# A nanobody against aminoacyl-tRNA hydrolase, replacement by replacement

A phenylalanine flanked by a lysine and an arginine marks this site on an aminoacyl-tRNA hydrolase from Pseudomonadota. It sits in a loop leading into a helix with both hydrophobic and charged side chains. The binder is a 119-residue nanobody.

Target sequence: MLEISNNVSLADWEIELSAIRATGNGGQRVNKVATAIHLRFDIKRSSLPAVYKERLLASKDSRVTKDGVVIIKAQKFRTQEMNKVDALARLKDFILSMMVVQKNRRATKPTKGSVKRRLAGKANRKVVKQTRKKVQF

Starting nanobody: EVQLVESGGGLVQAGGSLRLFCAASGFTVSDYSTAWLRQAPGKRREWVALIGTYGSTLYAKSVKDRFTISRDNAKNTVSLQMNSLKPEDTAIYFCAKGGDDGYIEEASWGQGTQVTVSS

Computed backbone of the complex, before any changes:
């Protein structure tokens, strides 16, 4: 059961959690243990109040599929249990952020990305995927 | 280097309160999920509470409404307020940092702080 706010919660059956193999191998030959979590949440069929559903479905957020399903992959922890908790926290954050944005019209989004900002660095150097864009030296 | 130091544990009577602190260095607490876990003697480590990068909190059923996780970005700390303590809450408490986005990393753990709840 996931408590969203004082009077809004999601029952366990509304949130599909499945274990999957983690990607981006961290130095092991093959990760054979399914510790990552794939979370699926169907907004339309959920018990969320109508105003929540409307705001979530109207978002252009990449985590929402065209069929109105939220997809979250959690693999930041070594254990399945912790990744399950992390996935649920990220779902809660997403739902609440859509309610706050409607009220507060702010450019501030907890986003994207403090981690990616860290990778961008001061020298405007980019790694990995940016290797194809080396024109910015 | 990434380092987590737990403090605030001790001996308390049932029904009492304690506040635990997790001091972080080598990373910014608001950039990662941070969790409290605990391990009682002879038992496996279990999660207690988690605060996400955007501030949402989750609690294990056994501690919900008694424990509160919070984050102080200015002090780079995460804390756990524990109220209405029970003997079953006796354990070593650890804080843990989640990994970076898109990469599998070992979660970083502190040394732990002992909480003992007497009846």

All structures and effects on binding here are computed, not measured. Numbering runs sequentially along each chain rather than following an antibody scheme.

At the start, the nanobody's CDR3 meets the target loop at Lys76 and Arg78, while binder Ser33 and Leu50 contact the intervening Phe77. CDR2 follows the target helix from Val85 to Asp93, and framework residues Leu37 and Trp47 cover target Met82.

## Leu58Phe and Tyr103Thr

For binding to the target, Leu58Phe with Tyr103Thr is predicted to be detrimental. In CDR2, Leu58 rests against target Val85, Leu88 and Ala89, whereas Tyr103 in CDR3 only grazes target Gln75. The candidate has no reliable placement. A rigid ring may fit the helix less well than leucine, but either replacement could be responsible.

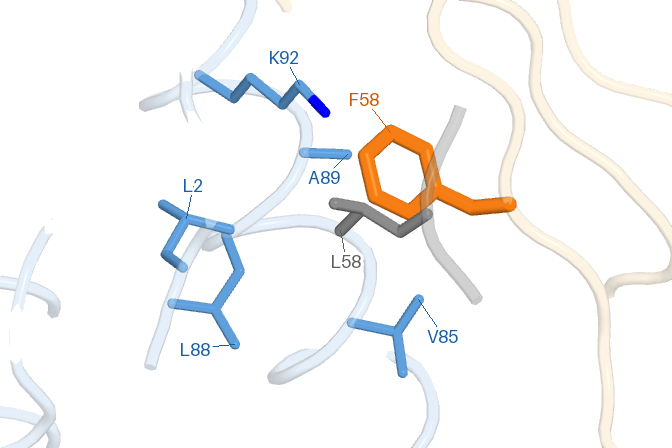
Leu58Phe is shown by target Val85, Leu88 and Ala89, with the old side chain gray, the new one orange and target residues blue. Throughout, dashed lines are the polar contacts of just the one model drawn; the description keeps to bonds found in a majority of the models.

## Asp31Leu

With Asp31Leu in place, the nanobody is expected to bind worse than the starting design. This CDR1 aspartate has no consistent target partner, yet exchanging its charge for a hydrophobic group leaves the docking uncertain. The starting contacts do not explain the loss.

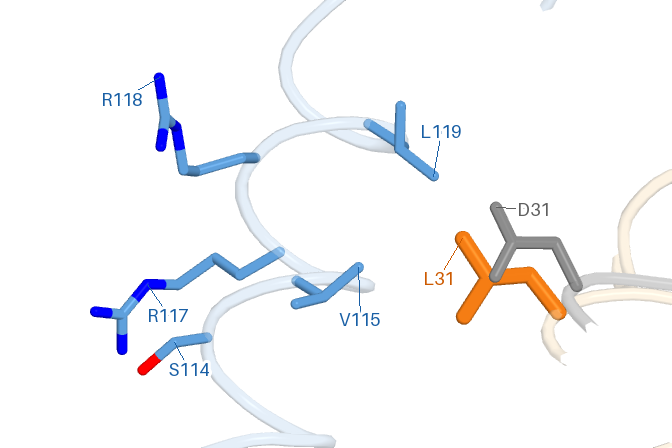
Asp31Leu is shown with target Ser114, Val115, Arg117, Arg118 and Leu119.

## Ser33Ala and Gly99Pro

Ser33Ala and Gly99Pro send predicted binding far down. Ser33 in CDR1 lies against target Phe77 and hydrogen-bonds to Asp86, while Gly99 in CDR3 pairs its backbone with that of target Lys76. Alanine lacks the hydroxyl, and proline removes an amide hydrogen and constrains the backbone. Either could explain why no convincing complex emerges.

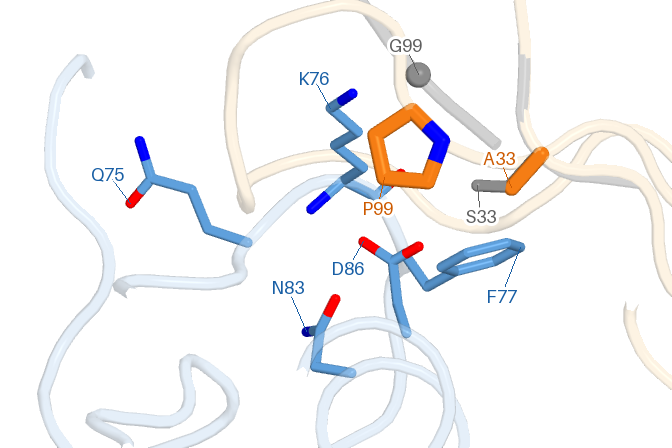
Ser33Ala and Gly99Pro are laid onto the earlier pose beside target Lys76, Phe77 and Asp86.

## Tyr54Asp

The Tyr54Asp candidate is predicted to bind much less tightly than the starting design. Tyr54 in CDR2 leans on target Asp93, so the replacement would bring two carboxylates together. Repulsion is a reasonable inference, though there is no dependable pose to confirm it.

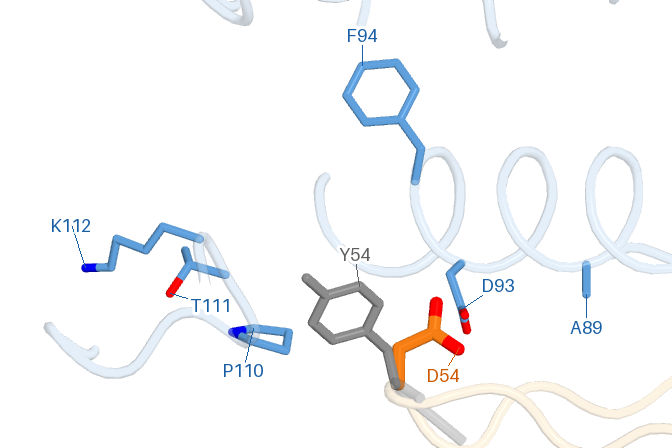
Tyr54Asp is laid onto the earlier pose near target Ala89, Asp93 and Phe94.

## Tyr103Asp and Ala107Asp

With Tyr103Asp and Ala107Asp, both in CDR3, computed binding goes up. Ala107 only brushes target Phe77 and Arg78. In a shifted pose, Asp107 settles against both, forming a salt bridge with Arg78 and hydrogen bonds involving its own backbone and the arginine's. Binder Asp103 stays marginal, near target Asn25 and Gln75.

Pairing an acid with the arginine is the likelier explanation, although neither replacement is tested alone. Both are carried forward in the best design so far.

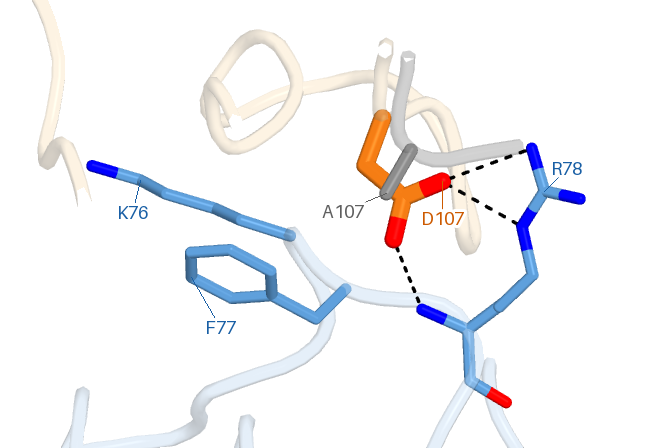
Ala107Asp is shown with target Lys76, Phe77 and Arg78.

## Gly99Pro and Glu105Tyr

Gly99Pro with Glu105Tyr is modelled as strongly detrimental to binding. Within CDR3, proline again threatens the backbone hydrogen bond to target Lys76, and tyrosine removes a negative charge at the fringe of target Lys76 and Arg78. The candidate cannot be placed with confidence, and the effects cannot be separated.

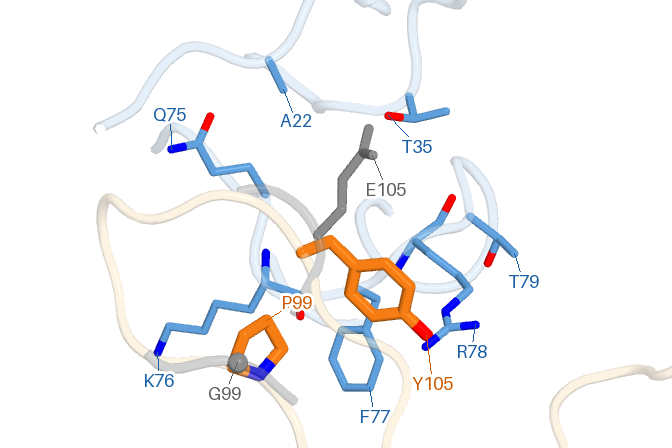
Gly99Pro and Glu105Tyr are laid onto the earlier pose by target Lys76, Phe77 and Arg78.

## Tyr32Trp

Carrying Tyr32Trp, the nanobody is expected to bind far worse than the best design so far. Neither ring at this CDR1 position makes a lasting target contact, but the pose moves and binder Asp101 loses its packing against target Lys76. The larger indole may act indirectly, by displacing neighbouring loops.

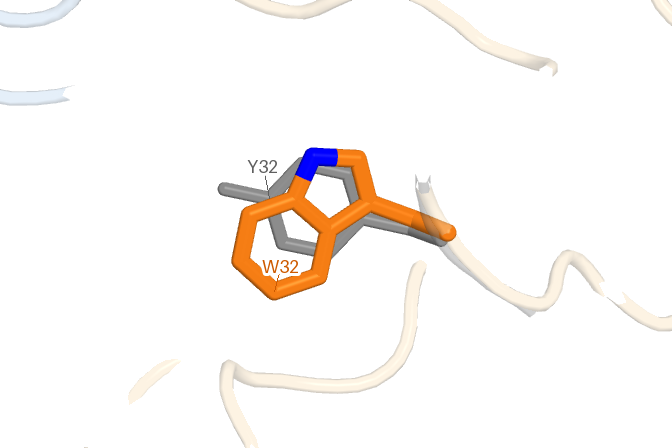
Tyr32Trp is shown with the old binder laid onto the new pose and no target residue close enough to draw.

## Gly99Glu

Gly99Glu takes predicted binding sharply down. An acid near target Lys76 might look attractive, but the glycine's bond to that residue runs between backbones, and the glutamate candidate finds no trustworthy pose. Together with the proline candidates, this suggests that CDR3 needs glycine's small size or backbone freedom here.

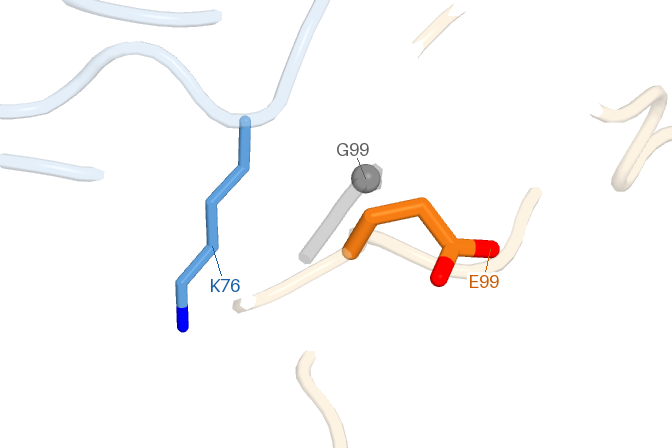
Gly99Glu is shown beside target Lys76.

## Gly55Ala

The Gly55Ala candidate is expected to bind less tightly than the best design so far. Gly55 in CDR2 skims target Asp93; with alanine, that touch disappears and the pose shifts. So faint a contact explains little, and the methyl group may instead disfavour the loop's turn.

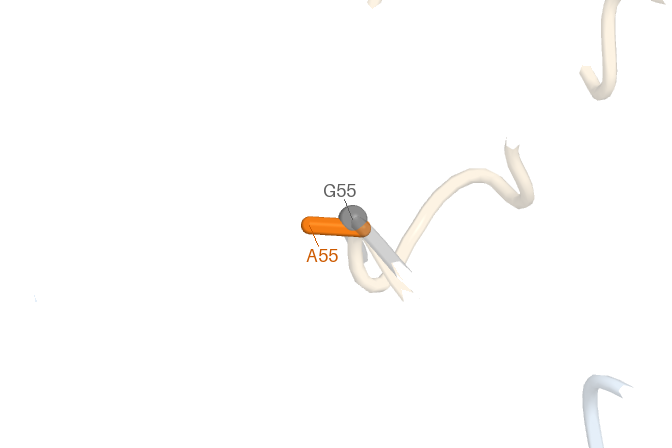
Gly55Ala is shown with the old binder laid onto the new pose, with no target residue near enough to include.

## Gly98Ile

With Gly98Ile, computed binding falls steeply. Gly98 in CDR3 lies just within reach of target Lys76 and Phe77, and the isoleucine candidate has no well-defined placement. A bulky, beta-branched side chain probably demands more room than there is.

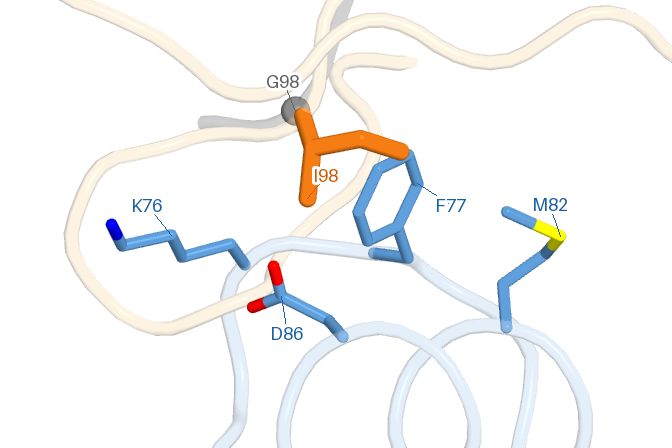
Gly98Ile is laid onto the earlier pose among target Lys76, Phe77, Met82 and Asp86.

## Gly98Ala

The predicted affinity of the Gly98Ala candidate is higher than that of the best design so far. Alanine packs against target Lys76 and Phe77, which glycine hardly reaches, although binder Asp101 gives up its own packing on that lysine. Set beside the isoleucine result, this suggests a small gap that a methyl group fills and a branched chain overfills. Ala98 is kept.

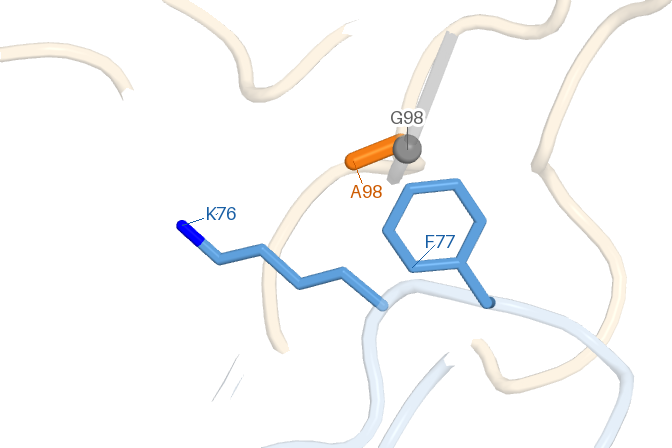
Gly98Ala is shown by target Lys76 and Phe77, with the old binder laid onto the new pose.

## Tyr54Leu

For binding, Tyr54Leu is predicted to be beneficial. Both residues lie against target Asp93 and hydrogen-bond to it through the CDR2 backbone, so the contacts do not explain the gain. Leucine may simply fit more easily, without the negative charge that aspartate brings. Leu54 joins the best design so far.

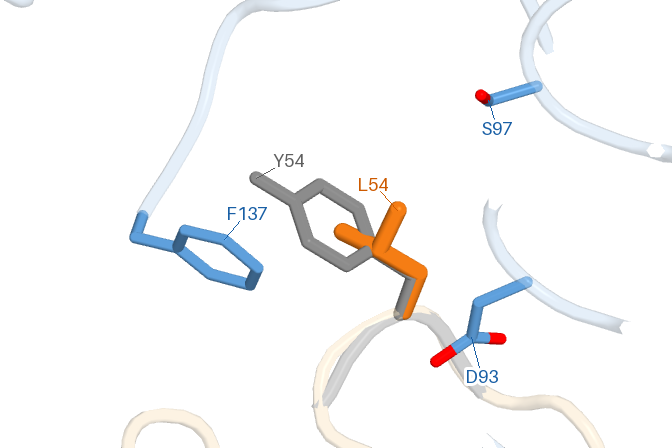
Tyr54Leu is shown by target Asp93, Ser97 and Phe137, with the old binder laid onto the new pose.

## Leu50Arg

With Leu50Arg in place, the nanobody is expected to bind far worse. Leu50 in CDR2 sits centrally, against target Phe77, Val85 and Asp86. Arginine could in principle pair with that aspartate, but no credible complex results. Its long, charged side chain probably suits this largely hydrophobic spot poorly.

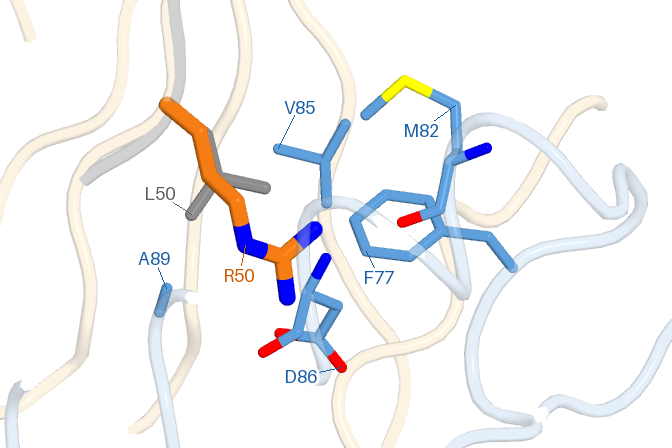
Leu50Arg is laid onto the earlier pose among target Phe77, Val85 and Asp86.

## Leu54His and Asp103Tyr

Leu54His and Asp103Tyr put modelled binding far below the best design so far. In CDR2, His54 still contacts target Asp93 but loses the backbone hydrogen bond. In CDR3, the restored Tyr103 grazes target Asn25 and no longer Gln75, while binder Ala98 loses its packing on target Lys76. With both loops affected, neither replacement can take the blame alone.

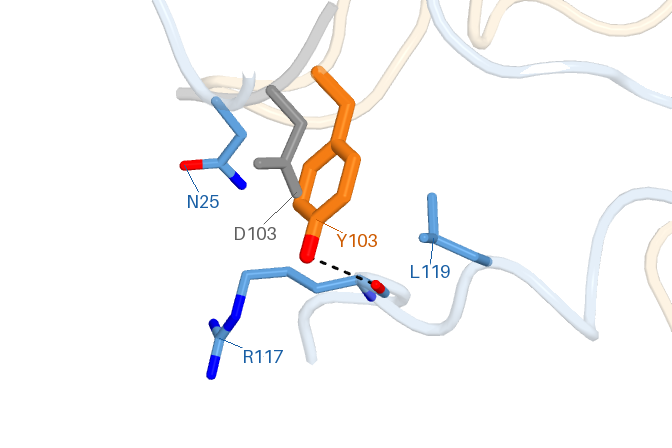
Asp103Tyr is shown by target Asn25, Arg117 and Leu119, with the old binder laid onto the new pose.

## Leu50Ala

The Leu50Ala candidate is predicted to bind much less tightly. Where leucine spans target Phe77, Val85 and Asp86, alanine scarcely reaches the valine, and the nanobody shifts. Taken with the arginine result, this argues that the position needs hydrophobic bulk of about leucine's size.

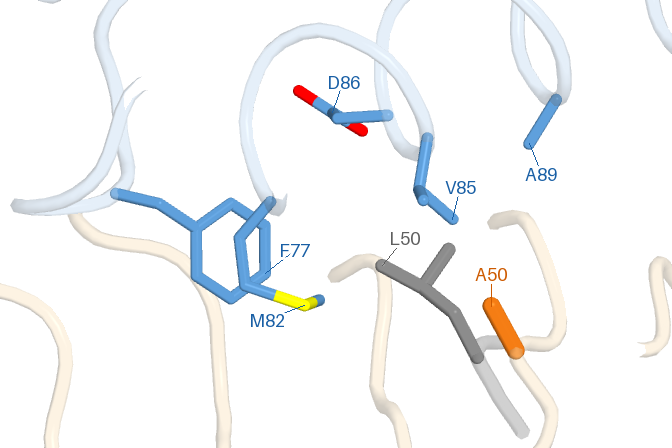
Leu50Ala is shown with target Phe77, Met82, Val85, Asp86 and Ala89.

## Thr53Met

With Thr53Met, computed binding stays about level. Either side chain at this CDR2 position makes only glancing contact with target Asp93, so methionine's extra length apparently finds nothing useful. The binder retains Thr53.

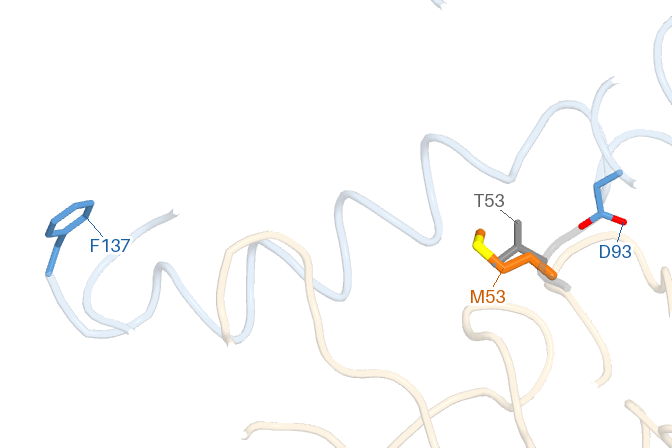
Thr53Met is shown near target Asp93 and Phe137.

## Leu54Lys and Ser56Ala

With Leu54Lys and Ser56Ala in CDR2, predicted affinity is about the same as for the best design so far. Lys54 preserves the packing and backbone hydrogen bond to target Asp93, without forming a salt bridge. Ala56 still lies against target Lys92 and Asp93 and keeps its own backbone bond to the aspartate, but serine's other hydrogen bonds vanish.

As the pose shifts, binder Gly55 gains a backbone bond to target Asp93. Gains and losses may cancel, and neither replacement is carried forward.

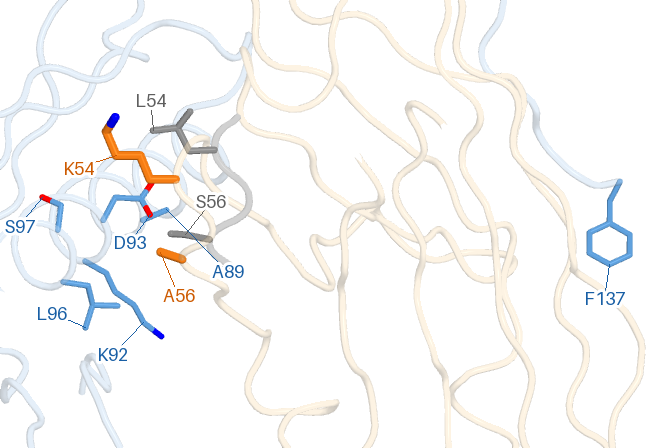
Leu54Lys and Ser56Ala are shown with target Lys92, Asp93, Leu96 and Ser97.

## The design with Tyr54Leu, Gly98Ala, Tyr103Asp and Ala107Asp

The best design overall carries these four replacements. It is predicted to bind far better than the start, and its interface is modelled with confidence.

Final sequence: EVQLVESGGGLVQAGGSLRLFCAASGFTVSDYSTAWLRQAPGKRREWVALIGTLGSTLYAKSVKDRFTISRDNAKNTVSLQMNSLKPEDTAIYFCAKAGDDGDIEEDSWGQGTQVTVSS

In this complex, binder Gly102 pairs backbones with target Asn25, and binder Ile104 lies along target Ala22, Thr23 and Gly24. Binder Asp31 forms a salt bridge with target Lys122, a possible clue to the Asp31Leu result.

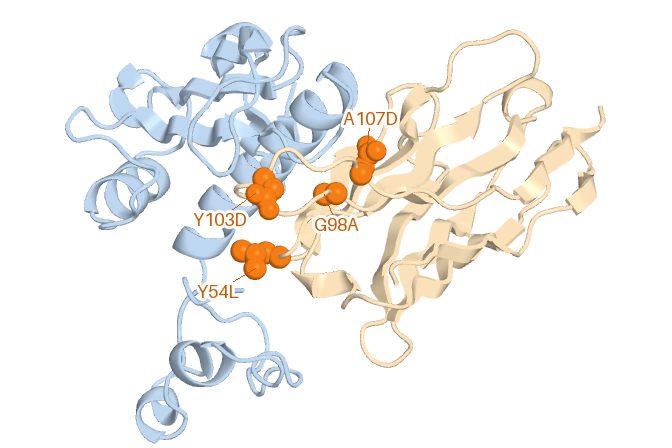
The final complex shows the target in pale blue and the binder in pale orange, with side chains that differ from the start as orange spheres.

## What this target wants from a binder

The predictions favor a closely fitted hydrophobic centre. Binder Leu50 bridges target Phe77 and the helix, and Ala98 adds just a methyl against the target loop. Binder Leu37, Trp47 and Leu58 cover the helix, and Ser33 offers a hydroxyl to target Asp86, though none of these four is tested alone.

Around that centre, they favor an acid at binder position 107 facing target Arg78, introduced together with Asp103, and retention of the binder's Asp31. Near target Asp93, the preferred arrangement is leucine at binder position 54 with the CDR2 backbone hydrogen bonds intact.

They disfavor, on the binder, an acid at 54, arginine or alanine at 50, branched bulk at 98, a larger ring at 32, and replacing Gly55 or especially Gly99. A nearby opposite charge is not enough to justify a replacement: the predictions seem to reward it only where the side chain also fits.